Editing a nanobody against a Streptomycetaceae secreted protein

The target is a secreted protein from Streptomycetaceae, or possibly one domain of it: MATAAAAWATVLVRRHLIHAMVPLPTGQWLVQHKPNGPVQLLEGPAAILNLTASIQRQLRTARPDSR

The starting nanobody, numbered sequentially rather than by an antibody scheme: EVQLVESGGGLVQPGGSLTLSCAASGFTSPDFATAWYRQAPGKKRELVAAIAIGGITNYMDSVKGRFTISRDNAKNSVYLQMNSLRAEDTAVYYCARREVSISGGASWGQGTLVTVSS

Every structure and binding outcome here is computed, not measured in an experiment.

1. The first mutant is V100Y+A106L, both in the nanobody's CDR3 loop. V100 has no lasting contact with the target, while A106 rests on target P25. With these edits installed, the nanobody is predicted to be an inferior binder, so the starting design remains the current lead. The mutant cannot be placed reliably on the target. Extra bulk may be the trouble, but either edit could be responsible.

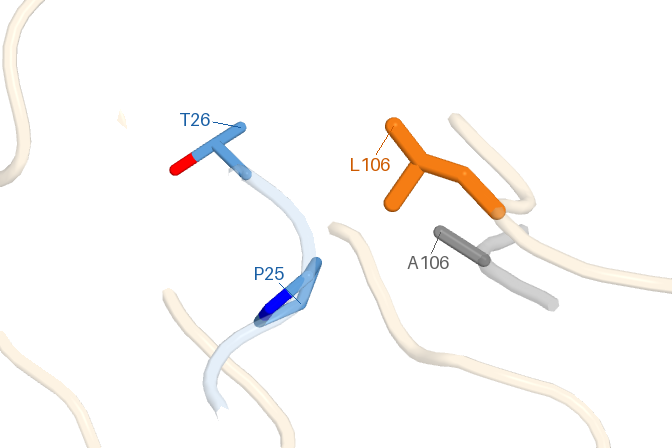
A106L beside target P25 and T26, with the old side chain in gray, the new one in orange and target residues in blue. The close-ups each come from a single predicted structure, whose polar contacts are dashed; the discussion ignores those that don't recur across predictions.

2. Next comes I56L+N58Y+A106V. In CDR2, I56 lies against target L30 and V39 and N58 against target L30, while A106 in CDR3 meets target P25. So here's the deal: this mutant is predicted to bind better, and it becomes the current lead. L56 and V106 keep the same partners, Y58 adds target L41, and nanobody A35 now meets target P25. An aromatic ring plausibly covers the target's leucines better than a small polar amide, though the edits share the credit.

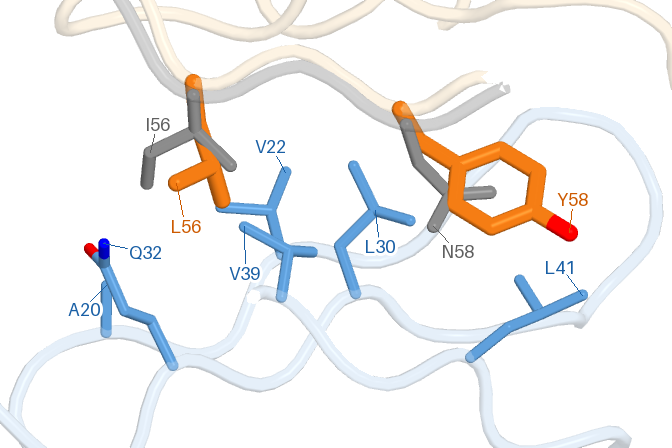
I56L and N58Y with target residues including L30, V39 and L41.

3. A52D+Y58R puts charges into CDR2, where A52 touches target V22 and Y58 covers target L30 and L41. According to the prediction, this mutant binds far worse than the current lead. No dependable binding arrangement emerges. A likely reason is that charged groups give up favorable contacts with water when buried, and these nonpolar partners offer little in return.

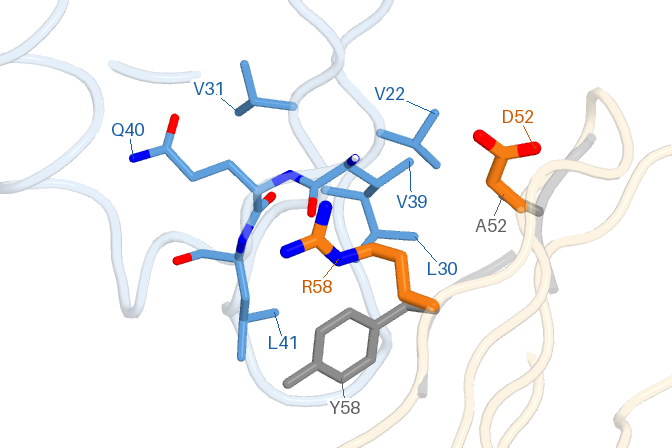
A52D and Y58R laid onto the earlier design's pose, near target V22, L30, V39 and L41.

4. In A33V+V100L, the old A33 of CDR1 only grazes target V22 through P25, and V100 has no regular partner. With this pair installed, the modelled binder is far superior and becomes the current lead. V33 settles against target V22 and L24, and L100 reaches target V22 and P23. Y58 also gains target V39, while nanobody F32 and A35 lose contacts. Modestly larger hydrophobic side chains seem to fill space along this target strand.

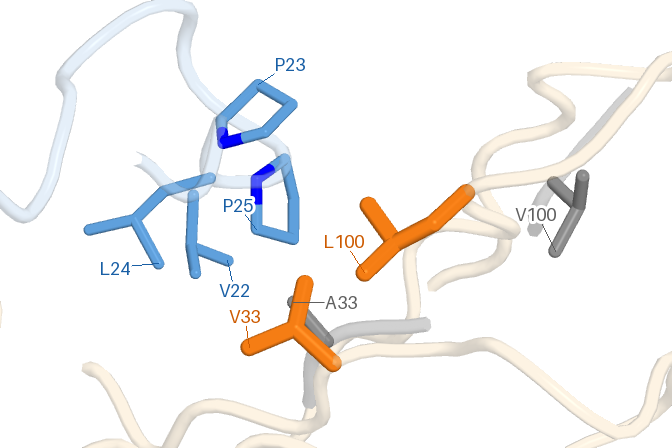
A33V and V100L along target V22, P23, L24 and P25.

5. L56T+R98Y edits CDR2 and CDR3. L56 contacts target L30, Q32 and V39, and R98 lies along target P23 to P25, hydrogen bonding to the backbone of L24. The predicted upshot is far worse binding. T56 retains only target V39, Y98 keeps its neighbors without the hydrogen bond, and L100 loses target V22. Thinner hydrophobic coverage is a plausible cause.

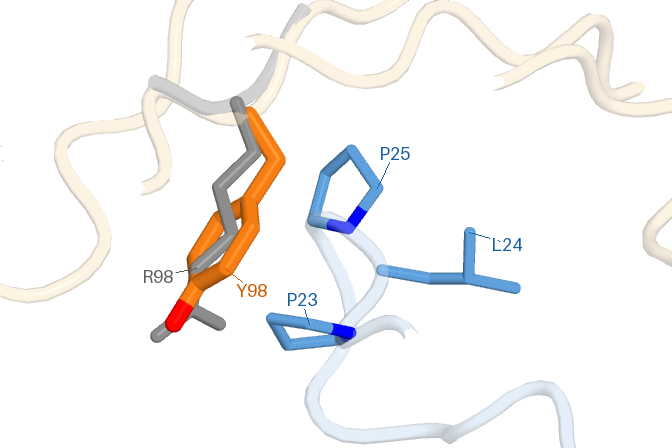
R98Y beside target P23, L24 and P25.

6. A52M+L100Y enlarges A52, which touches target V22, and L100, which touches target V22 and P23. The prediction has it binding worse than the current lead. M52 reaches target L30 as L56 loses it, Y100 holds only target V22, and R98 drops its backbone hydrogen bond. The bigger residues may be displacing neighbors that already fit.

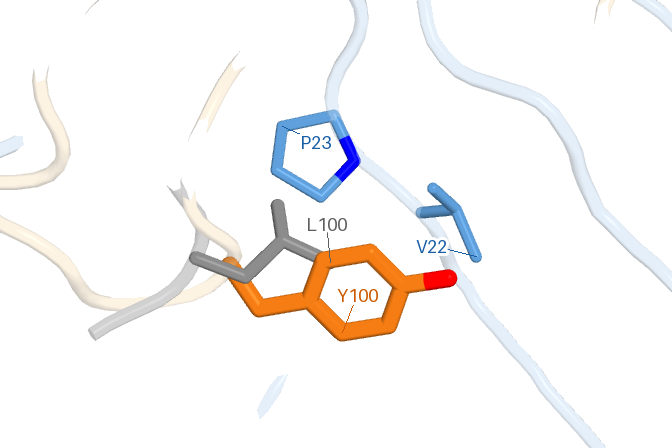
L100Y beside target V22 and P23.

7. P30D+G54S+I102G changes one residue in each CDR, none in sustained contact with the target. With these edits installed, the nanobody is expected to be a roughly equivalent binder, and the current lead stays. The new residues find no partners either, which probably explains why even an added charge is tolerated.

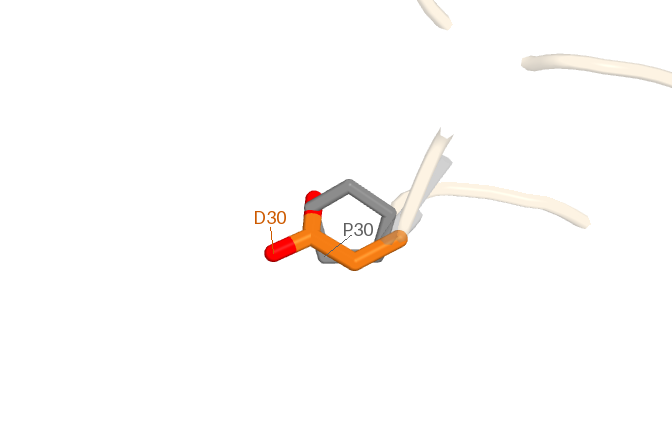
P30D, with no target residue close enough to draw.

8. L56M+V106I swaps hydrophobic residues at L56, which meets target L30, Q32 and V39, and V106, which meets target P25. Here's the computed verdict: binding is about the same, so neither edit is kept. M56 additionally reaches target A20 and V22, and I106 stays on target P25. Wider reach brings no evident benefit, perhaps because holding a flexible methionine still has its own cost.

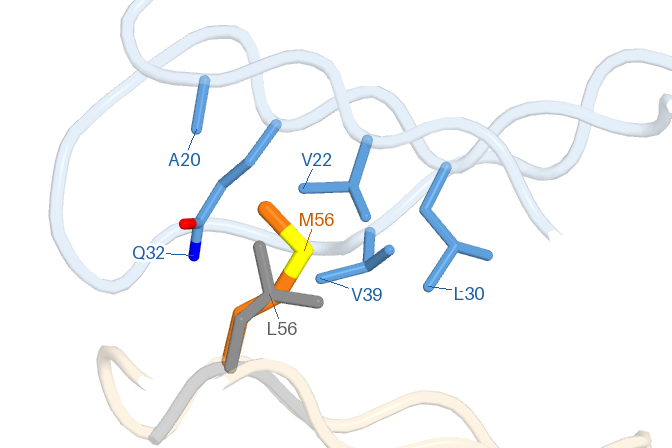
L56M among target A20, V22, L30, Q32 and V39.

9. V33M+R97K alters V33, seated on target V22 and L24, and R97, which just brushes target P25. According to the prediction, it binds far worse than the current lead. M33 contacts target L24 and P25 instead, and K97 has no steady partner. R98 loses target P25, and L100 loses target V22 and P23. The longer methionine may crowd CDR3, although R97K could contribute.

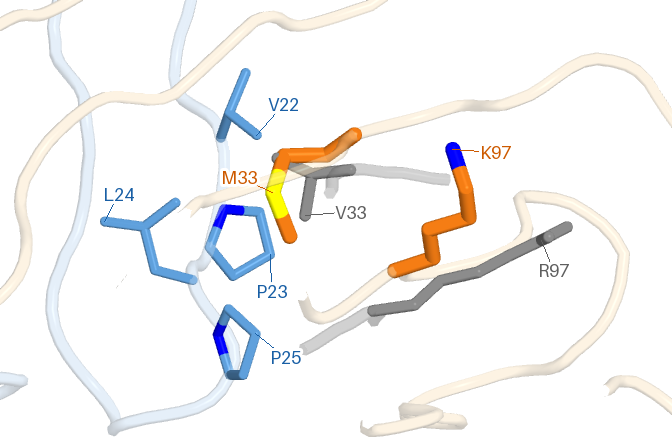
V33M and R97K near target V22 through P25.

10. The next mutant is V33I+Y58L+R98W. V33 sits on target V22 and L24, Y58 spans target L30, V39 and L41, and R98 follows target P23 to P25. With all three installed, the predicted binder is far inferior. Its position on the target is too uncertain for contacts to explain why. All the new residues are hydrophobic, which suggests that shape matters as well as greasiness.

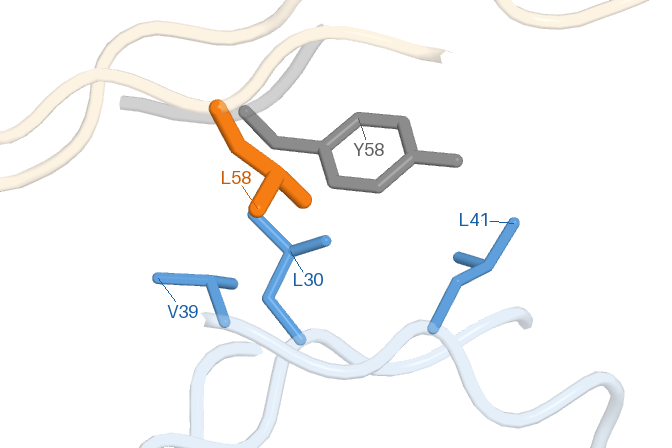
Y58L laid onto the earlier design's pose, beside target L30, V39 and L41.

11. V33Y+L56M+R98M replaces V33 (on target V22 and L24), L56 (on target L30, Q32 and V39) and R98 (on target P23 to P25). The deal here is far worse predicted binding. Y33 loses target L24, M56 loses target L30, and M98 loses target P23 and the hydrogen bond. Nanobody L47 and A52 shed contacts too. Since L56M is tolerated in mutant 8, suspicion falls on the bulky ring at 33 and the loss of arginine.

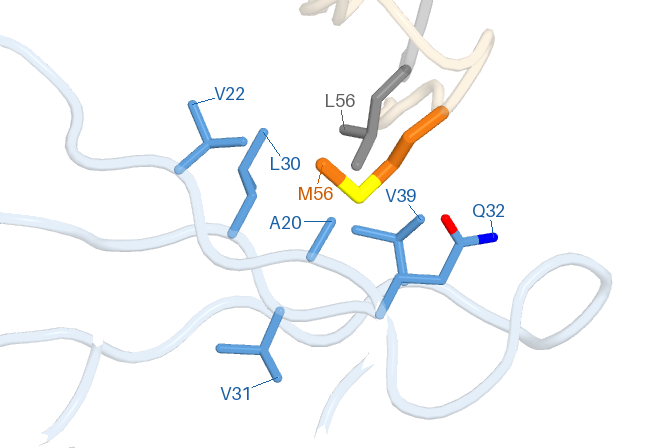
L56M with target residues including L30, Q32 and V39.

12. A96Y+L100D edits CDR3, where A96 touches target P25 and L100 covers target V22 and P23. By the prediction, it binds worse than the current lead. Y96 reaches target L24 and P25, but D100 disengages and the nanobody shifts. Framework Y37 moves its hydrogen bond from target T26 to Q28, and R98 loses its own. Aspartate probably suits the nonpolar strand poorly, while the large tyrosine may force the shift.

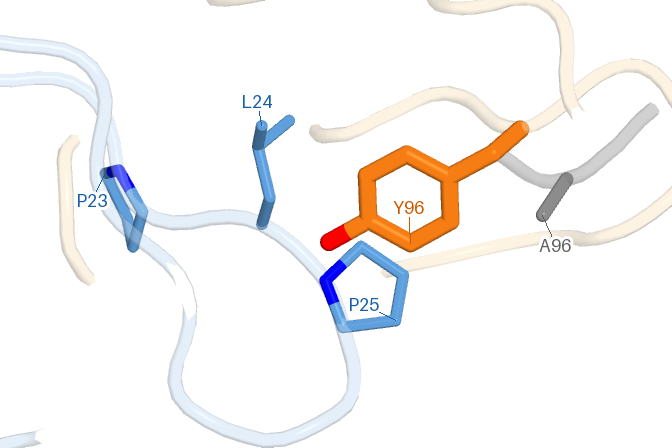
A96Y beside target P23, L24 and P25.

13. In A50Y+T57M+R98W, the old A50 skims target L24 and L30, T57 skims target V39, and R98 runs along target P23 to P25. With these edits in place, the nanobody is computed to be a far inferior binder. There is no trustworthy complex to inspect. Large rings may not fit at 50 or 98; mutant 10 also carries R98W, but neither isolates it.

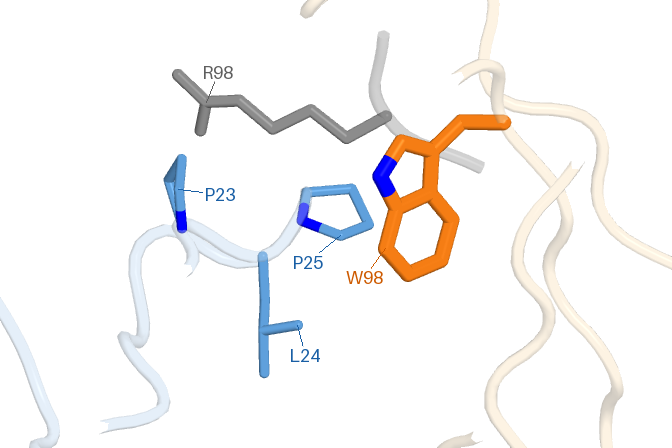
R98W beside target P23, L24 and P25.

14. I53S+G54S+T57I stays within CDR2. I53 and G54 make no lasting target contact, and T57 only brushes target V39. So here's the result: predicted binding is better, and this mutant becomes the current lead. The serines have no steady partners, I57 still just grazes target V39, and L56 loses target Q32. The contacts do not explain the gain.

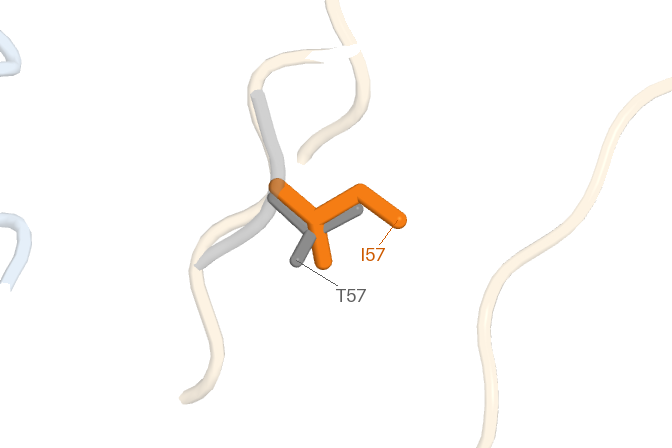
T57I, with no target residue near enough to appear.

15. V33K+R97S+R98K changes V33, on target V22 and L24, along with R97, at the edge of target P25, and R98, on target P23 to P25. According to the prediction, it binds far worse than the current lead. The mutant finds no convincing placement. A long, charged lysine at 33, facing valine and leucine, is a likely culprit, though the other edits may matter.

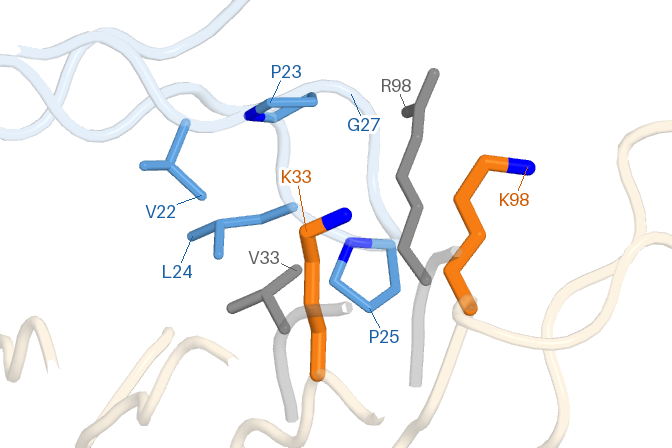
V33K and R98K near target V22 through P25 and G27.

16. S54T+R98K edits S54, which has no regular partner, and R98, which lines target P23 to P25 and bonds to the L24 backbone. With the pair installed, the modelled binder is about equivalent, and the current lead stands. T54 stays free, and K98 keeps arginine's packing without the hydrogen bond. That bond therefore looks dispensable if a long, positively charged side chain remains, and R98K alone is unlikely to explain mutant 15.

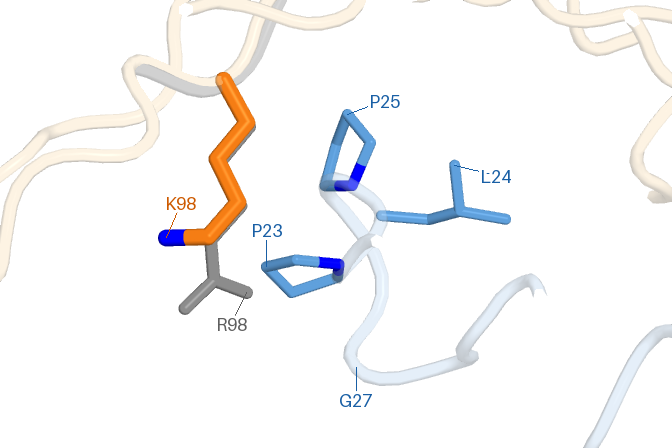
R98K beside target P23, L24, P25 and G27.

17. D31N+R98V+V106A involves D31, with no steady target contact, R98, along target P23 to P25, and V106, on target P25. Here's how it computes: it binds worse. N31 remains unengaged and A106 still meets target P25, but V98 loses target P23 and the hydrogen bond. Valine is probably too short to stand in for arginine, and shrinking 106 may add to the cost.

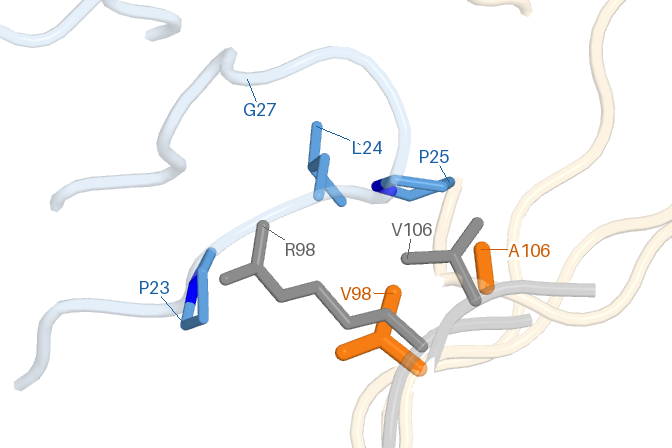
R98V and V106A near target P23, L24, P25 and G27.

18. F32Y+S101G+I102G changes CDR1 and CDR3 residues that have no persistent hold on the target. According to the prediction, it binds much like the current lead, which is retained. The new residues stay unengaged, and nanobody Y37 loses a contact with target P25 at no apparent cost. These loop side chains seem to contribute little.

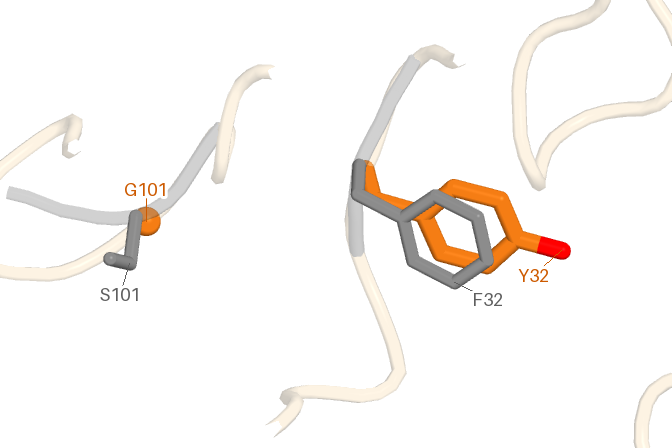
F32Y and S101G, with no target residue within drawing range.

19. Y58N+R98N+V106I replaces Y58, across target L30, V39 and L41, R98, along target P23 to P25, and V106, on target P25. With these installed, the nanobody is predicted to be an inferior binder. N58 loses target L41. N98 hydrogen bonds to the backbone of target P23 but packs only against P25, which I106 also retains, and L100 loses target V22. With V106I tolerated in mutant 8, the short, polar asparagines are the likelier cause.

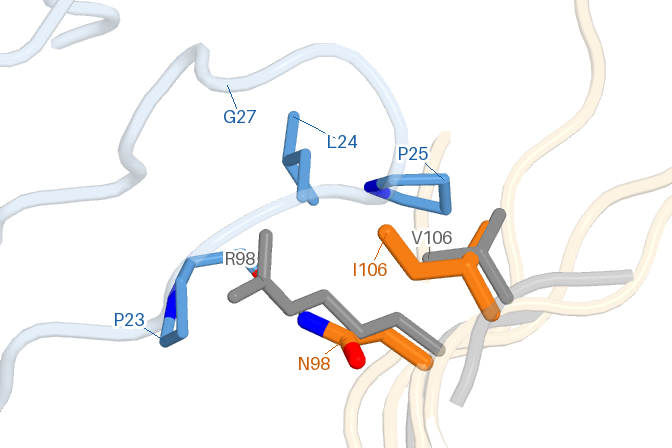
R98N and V106I near target P23, L24, P25 and G27.

The best design overall is mutant 14, which carries A33V+I53S+G54S+I56L+T57I+N58Y+V100L+A106V. It is predicted to bind far better than the start, with moderate confidence in the modelled interface.

Its sequence is: EVQLVESGGGLVQPGGSLTLSCAASGFTSPDFVTAWYRQAPGKKRELVAAIASSGLIYYMDSVKGRFTISRDNAKNSVYLQMNSLRAEDTAVYYCARRELSISGGVSWGQGTLVTVSS

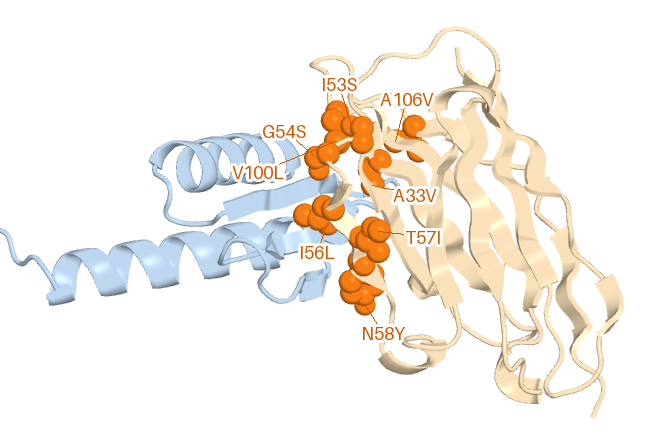
The final complex, with the target in pale blue, the nanobody in pale orange and side chains that differ from the start as orange spheres.

The predictions favor a binder that covers the target's nonpolar strands with closely sized side chains. Against target V22 to P25, that means a compact valine at nanobody position 33, leucine at 100, a small residue at 96, valine or isoleucine at 106, and a long, positive arginine or lysine at 98. Against target L30, V39 and L41, they favor leucine or methionine at 56 and tyrosine at 58. The unedited framework takes part too, with L47 on target L24 and L41, W108 on target T26, and Y37 hydrogen bonding to that same threonine.

Because the edits come in groups, the warnings are inferences. The predictions argue against charges at nanobody positions 33, 52, 58 and 100, extra bulk at 33, 50, 52 and 96, tyrosine at 100, short polar residues at 56 and 58, and uncharged replacements at 98.